Researcher: A tryptophan sits on a helix of our target, a bacterial DUF7718 domain-containing protein, one turn from a tyrosine. How does a minibinder meet that surface?

The target sequence is MGRRTEYVIMFDDGVRKRHSHQTEKGCVQYFVVQLEVKVEDVWKVVIRYDCAHGFAHIDTYDLRGNQRKTELDLTFESALSYADWDLNENWEKYTQKFLRGEKL

The starting binder is NQDQDQDQGQGQNSGLNQLIDEVMKTLMKMFKSLMKMVKKIKKSKNKNEEEISMLKKMMIPLMGMYLELEEIKDQQ

Folding the sequences together gives this model.
Amino acid sequence: MGRRTEYVIMFDDGVRKRHSHQTEKGCVQYFVVQLEVKVEDVWKVVIRYDCAHGFAHIDTYDLRGNQRKTELDLTFESALSYADWDLNENWEKYTQKFLRGEKL
Amino acid sequence: NQDQDQDQGQGQNSGLNQLIDEVMKTLMKMFKSLMKMVKKIKKSKNKNEEEISMLKKMMIPLMGMYLELEEIKDQQ
């Protein structure tokens, strides 16, 4: 029986983590974990870990919305676990770099 | 093995990209090894949270270098 988990963690005013994943029989079938920052009343993605196209990857964004997509040779479980930890630990650094217009 | 009929300038970029790919593979292998160590510690005994935290902190710069190298490769 599949289980679906979705939640949002507000790290600060205008800074949040969005977490979504689905498991079936103990296996992660789908996940998206991303850091978002509000700029001029619009939530923008800073960094996203997901499993689109059947493999784990990390997408990073700059203020202009330019995307870099990098494949991670990791299982979905490993990528999901690292993603949660990474954003919980590093959201402030990533937010500051993003707002300064720097690439992550 | 590299084809010798490639343009000299493009051959130089291909060689650099190959070296970058090899380093990126090594970084990911190191990253995976750290993940395996964390999983083993979580299963073996109760609470060695300091060791787990230290290992996870080592994973951050490995991912950072991996992403930086991928960016450099795309600029070539």

Modeller: With two helices. The first lies against target D73, L74, S78 and Y82, while the second runs from target W85 and Y82 to the strand residues I58, R68 and T70. All structures and binding changes here are computed, not measured, and reflect how a structure prediction model judges each variant's interface. Each variant is made from the best design so far, the parent.

Researcher: Take Q18→K + K32→E, in the first helix. Binder Q18 has no stable contact, while K32 lies against target D73 and L74, with a salt bridge to D73 and a hydrogen bond to its backbone.

Modeller: Predicted binding is sharply reduced, and the binder cannot be placed reliably. Losing the bonds to target D73 may contribute, but neither replacement can be blamed alone.

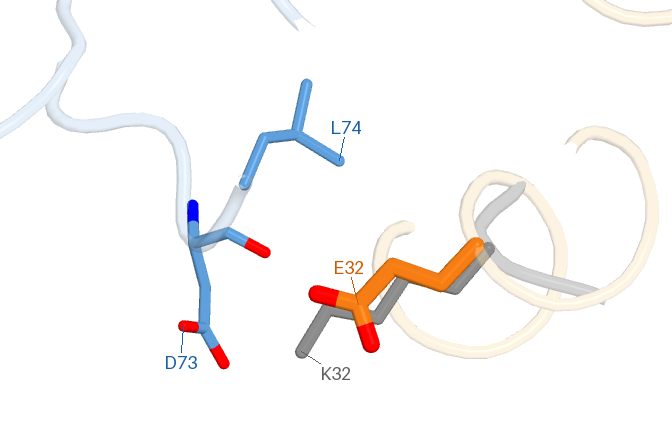
K32→E near target D73 and L74, with the variant laid onto the parent's pose, the old side chain gray, the new one orange and target residues blue. Dashes in these pictures mark polar contacts in a single prediction; the discussion ignores those that don't recur across predictions.

Researcher: What about E70→S, in the second helix? The glutamate forms a salt bridge with target R68 and rests on target T70.

Modeller: Predicted binding is improved, and this becomes the parent. The serine only grazes target T70, and the bridge is gone. Perhaps a long, charged side chain costs more to fit against this strand than its salt bridge repays.

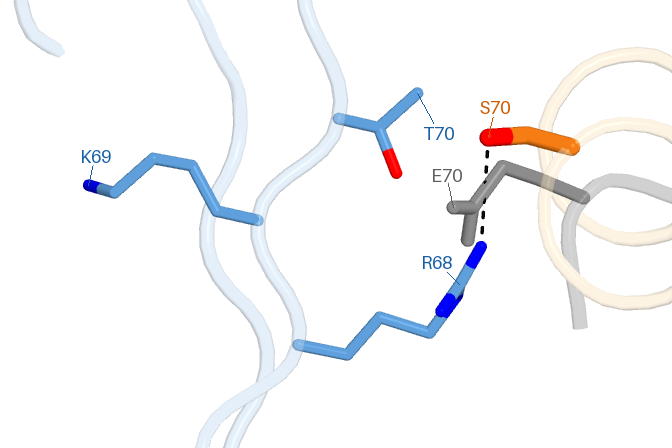
E70→S beside target R68, K69 and T70.

Researcher: And K32→Y + D74→I? Binder K32 holds target D73 and L74, and binder D74, at the end of the second helix, pairs with target R68.

Modeller: It comes out far behind in the prediction, with no dependable pose to read contacts from. Both ends of the interface give up a salt bridge, though either new side chain might also simply fit badly.

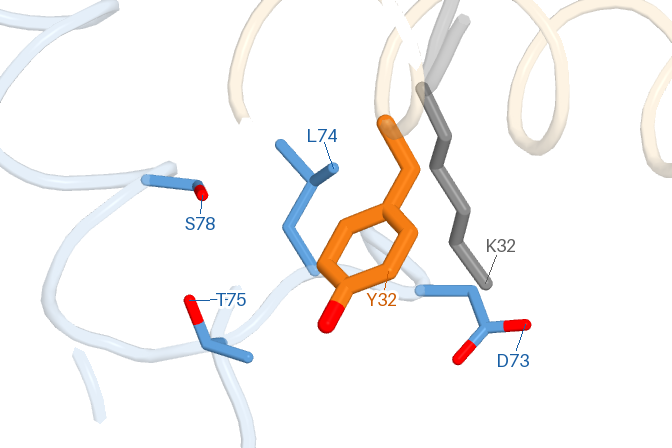
K32→Y with target D73, L74, T75 and S78.

Researcher: In M28→Y + D74→W, the first-helix methionine lies against target D73 and L74, and the aspartate has that bridge to target R68. What happens?

Modeller: Predicted binding is greatly reduced, and the binder's placement becomes uncertain. A rigid ring may suit the target loop less well than flexible methionine, but the tryptophan's effect cannot be separated out.

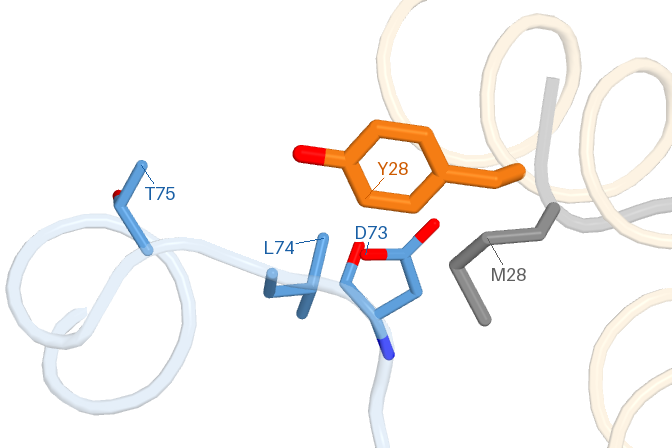
M28→Y beside target D73, L74 and T75.

Researcher: I60→V + M63→A changes the middle of the second helix, where I60 touches target W85 and M63 touches target L72 and Y82.

Modeller: This falls far behind the parent in the prediction, and no trustworthy pose emerges. Both side chains shrink, which plausibly leaves the hydrophobic centre of the site poorly covered.

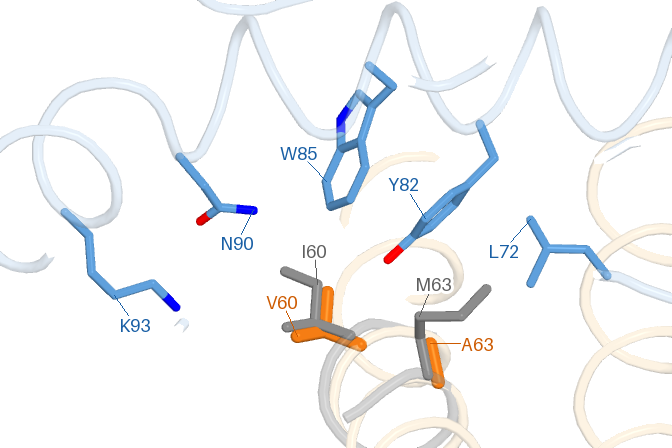
I60→V + M63→A laid onto the parent's pose, near target L72, Y82 and W85.

Researcher: How does Y66→N fare? This second-helix tyrosine lies over target T70 and L72 and hydrogen bonds to the backbone of target E71.

Modeller: There is a large reduction in predicted binding. Asparagine makes only faint contact with those residues. It is probably too short and polar to cover the surface where the target's strand becomes a loop.

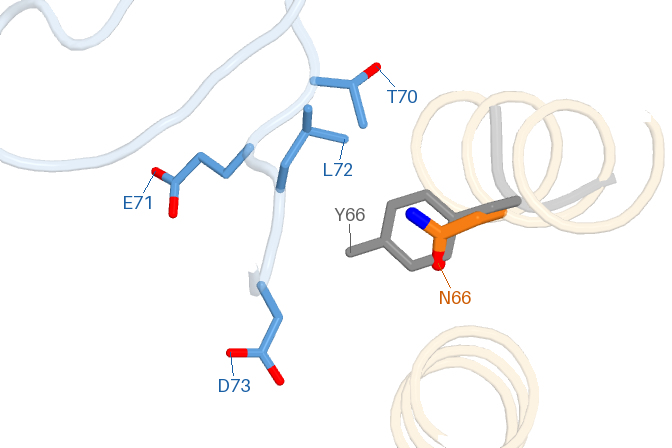
Y66→N with target T70, E71, L72 and D73.

Researcher: Then Y66→F + E68→H? That changes the same tyrosine, plus a nearby binder glutamate that pairs with target K103.

Modeller: Predicted binding is essentially unchanged, so the parent stays. Phenylalanine still covers target T70 and L72 without the hydrogen bond, and histidine makes no lasting contact. This suggests that the ring matters more than its hydroxyl.

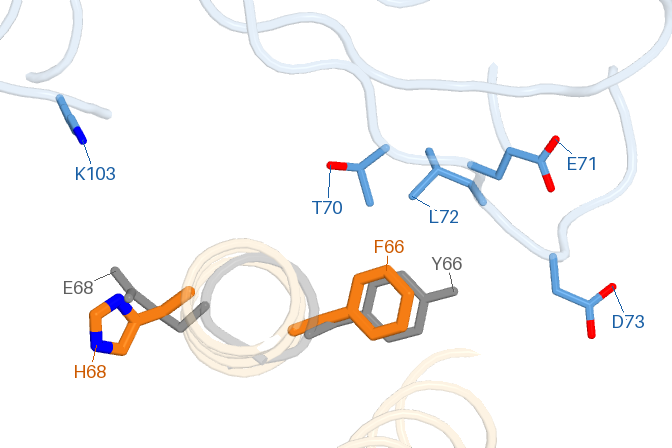
Y66→F + E68→H with target T70, E71, L72 and K103.

Researcher: And Y66→V, at that same spot over target T70 and L72?

Modeller: It comes out behind in the prediction. Valine just brushes target T70, binder S70 gains a hydrogen bond to that threonine, and binder M28 loses touch with target D73. The loss is milder than with asparagine, so hydrophobic character may help, but valine seems to lack the ring's reach.

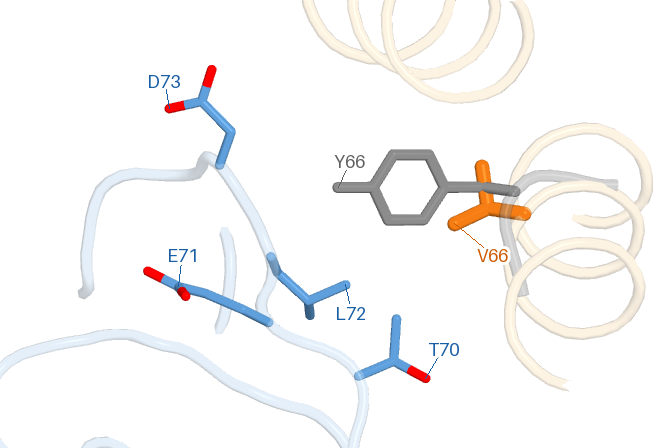
Y66→V with target T70, E71, L72 and D73.

Researcher: K56→L + E68→D alters the second helix. K56 leans on target W85, and E68 bridges to target K103.

Modeller: The prediction puts it level with the parent, which is kept. Leucine also rests on target W85, while aspartate loses the bridge. The tryptophan apparently accepts hydrocarbon from either lysine or leucine.

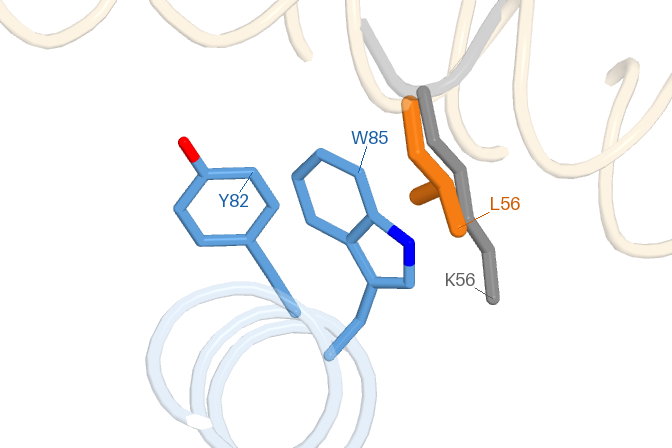
K56→L beside target Y82 and W85.

Researcher: What of K39→L + E71→Y? In the first helix, K39 skims target S78. In the second, binder E71 touches target R68 and K103, forming a salt bridge with the latter.

Modeller: Predicted binding is reduced. Leucine still only skims target S78, tyrosine keeps both contacts without the bridge, and binder M35 now reaches target Y82. Losing either charge could be responsible, and the contacts do not settle which.

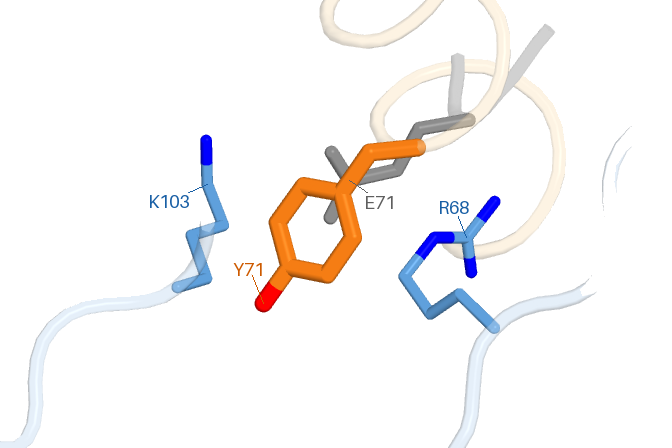
E71→Y with target R68 and K103.

Researcher: Consider F31→W + K57→L. F31, in the first helix, sits against target L74 and Y82, and K57, in the second, lightly touches target W85 and E89.

Modeller: That variant lands far behind in the prediction. Tryptophan keeps the old partners and adds target S78, leucine settles against target E89, and binder M28 loses target D73. The larger ring may disturb the fit along the loop, though the leucine could share the blame.

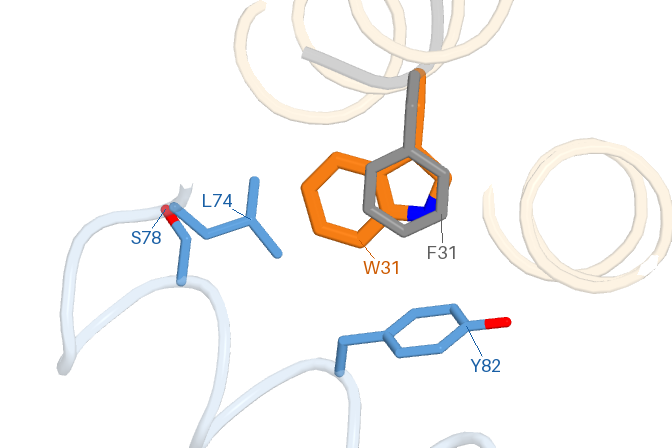
F31→W among target L74, S78 and Y82.

Researcher: D74→E lengthens the binder aspartate that pairs with target R68. Does it matter?

Modeller: Predicted binding is about the same, and the replacement is not kept. Glutamate loses the bridge and merely grazes target K69, so this peripheral charge pair seems to contribute little.

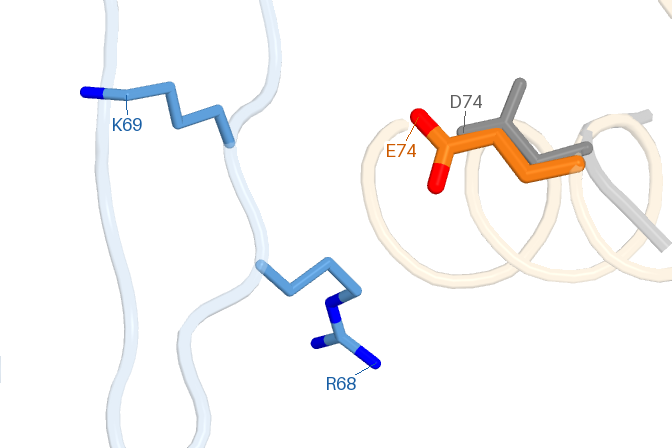
D74→E near target R68 and K69.

Researcher: How about L67→S + E71→Y? Binder L67 covers target I58 and T70 on the strands, and binder E71 meets target R68 and K103.

Modeller: Predicted binding is roughly unchanged, and the parent stands. Serine touches and hydrogen bonds to target T70, while tyrosine lies against target R68. Binder M63 also reaches target I58, and binder E68 bridges to target R68. Those new contacts may make up for the lost ones.

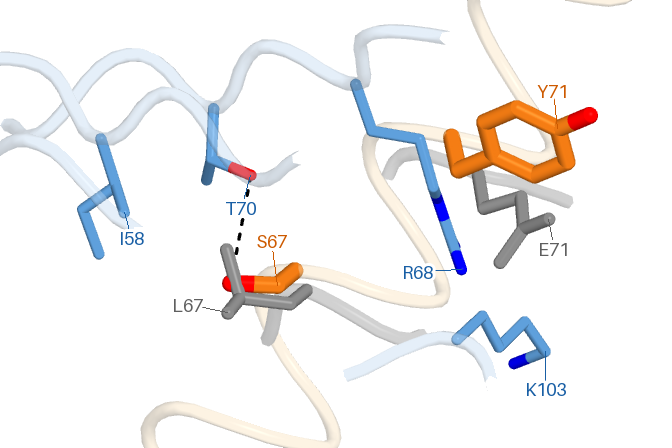
L67→S + E71→Y with target I58, R68, T70 and K103.

Researcher: Now K32→E + I60→H. The lysine bonds to target D73 and touches target L74, and the isoleucine rests on target W85.

Modeller: This comes out ahead in the prediction and becomes the parent, with S70 retained. Glutamate still touches target L74 and now hydrogen bonds to target S78 and T75, including the T75 backbone. Histidine stays against target W85 and adds a hydrogen bond to target Y82. Binder M35 gains target S81 and Y82, and binder K39 bridges to target E77.

A carboxylate suits the hydroxyls and free backbone amides near the start of a helix, and histidine offers both a flat face and a polar edge. Yet K32→E was far behind in the prediction alongside Q18→K, on the earlier parent. Its value probably depends on context, and neither replacement earns sole credit.

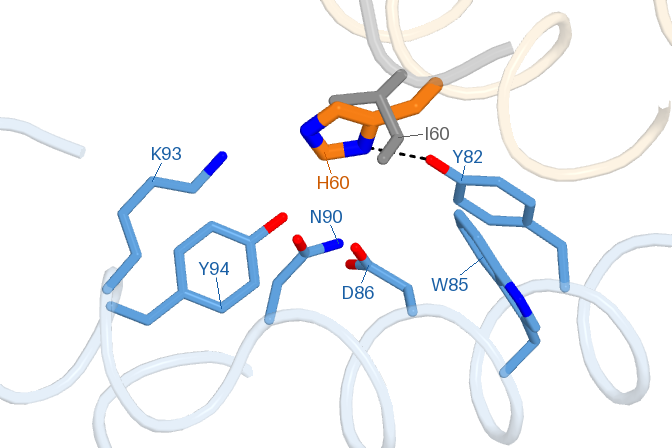
I60→H among target Y82, W85, D86, N90, K93 and Y94.

Researcher: K43→A shortens a first-helix lysine that has no regular partner on the target. What is the effect?

Modeller: It leaves predicted binding about unchanged and is not carried forward. Alanine has no partner either. A salt bridge appears between binder E68 and target K103, without evident benefit.

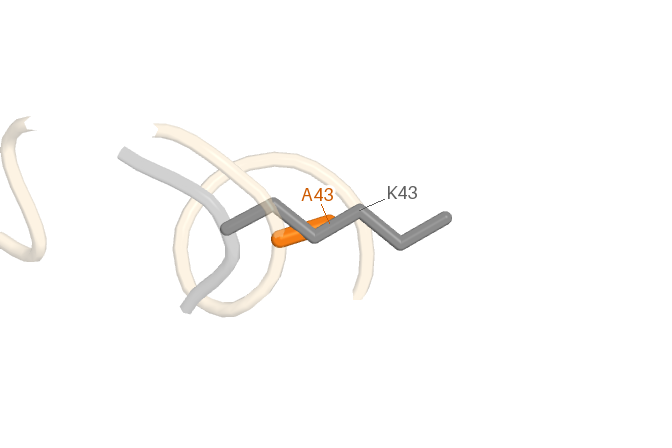
K43→A, with no target residue near enough to draw.

Researcher: And K56→Q? In this parent, the lysine hydrogen bonds to target S81 and lies along target W85.

Modeller: The two are about even in the prediction, so lysine stays. Glutamine keeps the contact with target W85 and hydrogen bonds to it instead. As with leucine, covering the ring appears to matter more than carrying a charge.

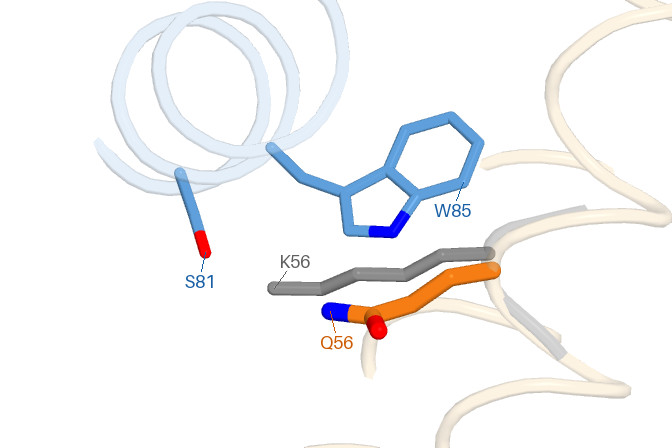
K56→Q beside target S81 and W85.

Researcher: S33→L + D74→Q changes one residue in each binder helix, neither in steady contact with the target in this parent.

Modeller: Predicted binding is effectively unchanged, and neither is adopted. Leucine finds no partner, glutamine brushes target K69, and binder E71 slips off target R68. Both replaced positions seem peripheral.

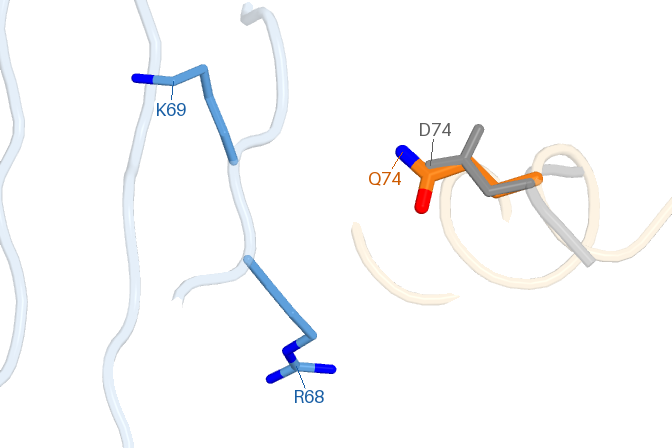
D74→Q near target R68 and K69.

Researcher: What about K39→H + D74→E? Binder K39 touches target E77 and forms a salt bridge with it, while binder D74 is unpaired.

Modeller: It comes out level in the prediction, leaving the parent in place. Histidine touches target E77 without the bridge, and glutamate pairs with target R68. The changes may cancel, or both bridges may be worth little.

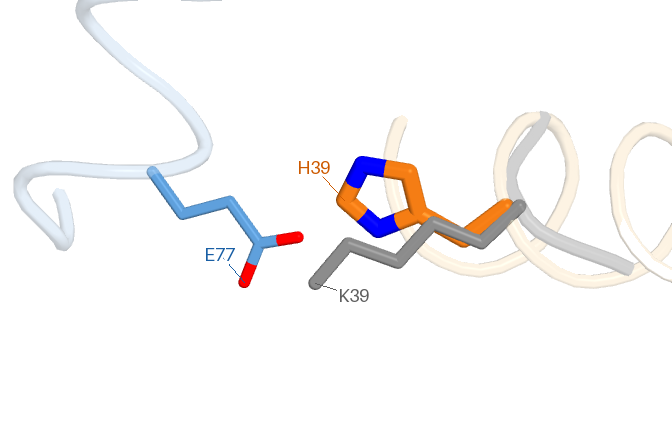
K39→H beside target E77.

Researcher: E22→K reverses a charge in the first helix, at a position with no consistent target contact. How does it do?

Modeller: Predicted binding is much the same, and the parent is retained. Lysine also makes no consistent contact, so this charge is probably too remote to matter.

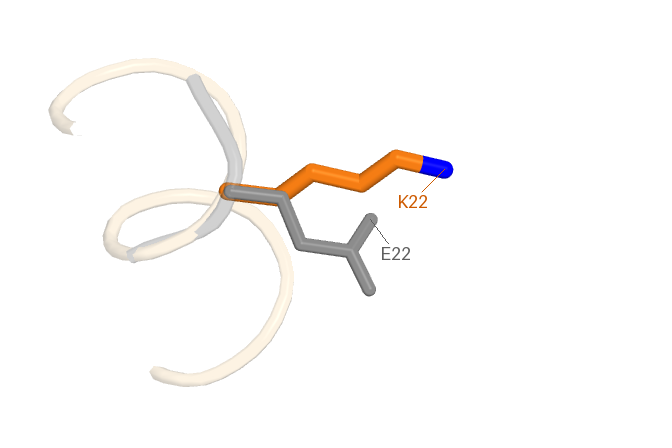
E22→K, with no target residue close enough to show.

Researcher: Which design is best overall?

Modeller: The one carrying K32→E + I60→H + E70→S. Its predicted binding is greatly improved over the start, and its interface is modelled with confidence.

Its sequence is NQDQDQDQGQGQNSGLNQLIDEVMKTLMKMFESLMKMVKKIKKSKNKNEEEISMLKKMMHPLMGMYLELSEIKDQQ

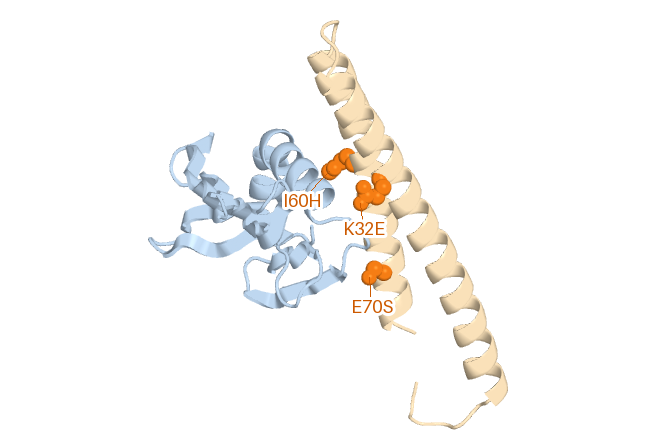
The final complex, with the target pale blue, the binder pale orange and side chains that differ from the start as orange spheres.

Researcher: So what does this target want from a binder?

Modeller: The predictions favor a hydrophobic centre, with binder M28, F31, M35, M59 and M63 covering target L72, L74 and Y82, and an aromatic ring at binder position 66 over target T70 and L72. Around that, they favor small serine at binder position 70 and, as a pair, glutamate at 32 facing target T75 and S78 with histidine at 60 against target Y82 and W85. Binder position 56 can cover that tryptophan with lysine, leucine or glutamine, and the salt bridges from binder positions 68 and 74 look dispensable.

The clearest thing to avoid is losing the ring at binder position 66. Larger rings at 28 or 31, smaller side chains at 60 and 63, tyrosine at 32, and removing the charges at 39 and 71 together also look unfavorable, although those predictions all come from paired replacements.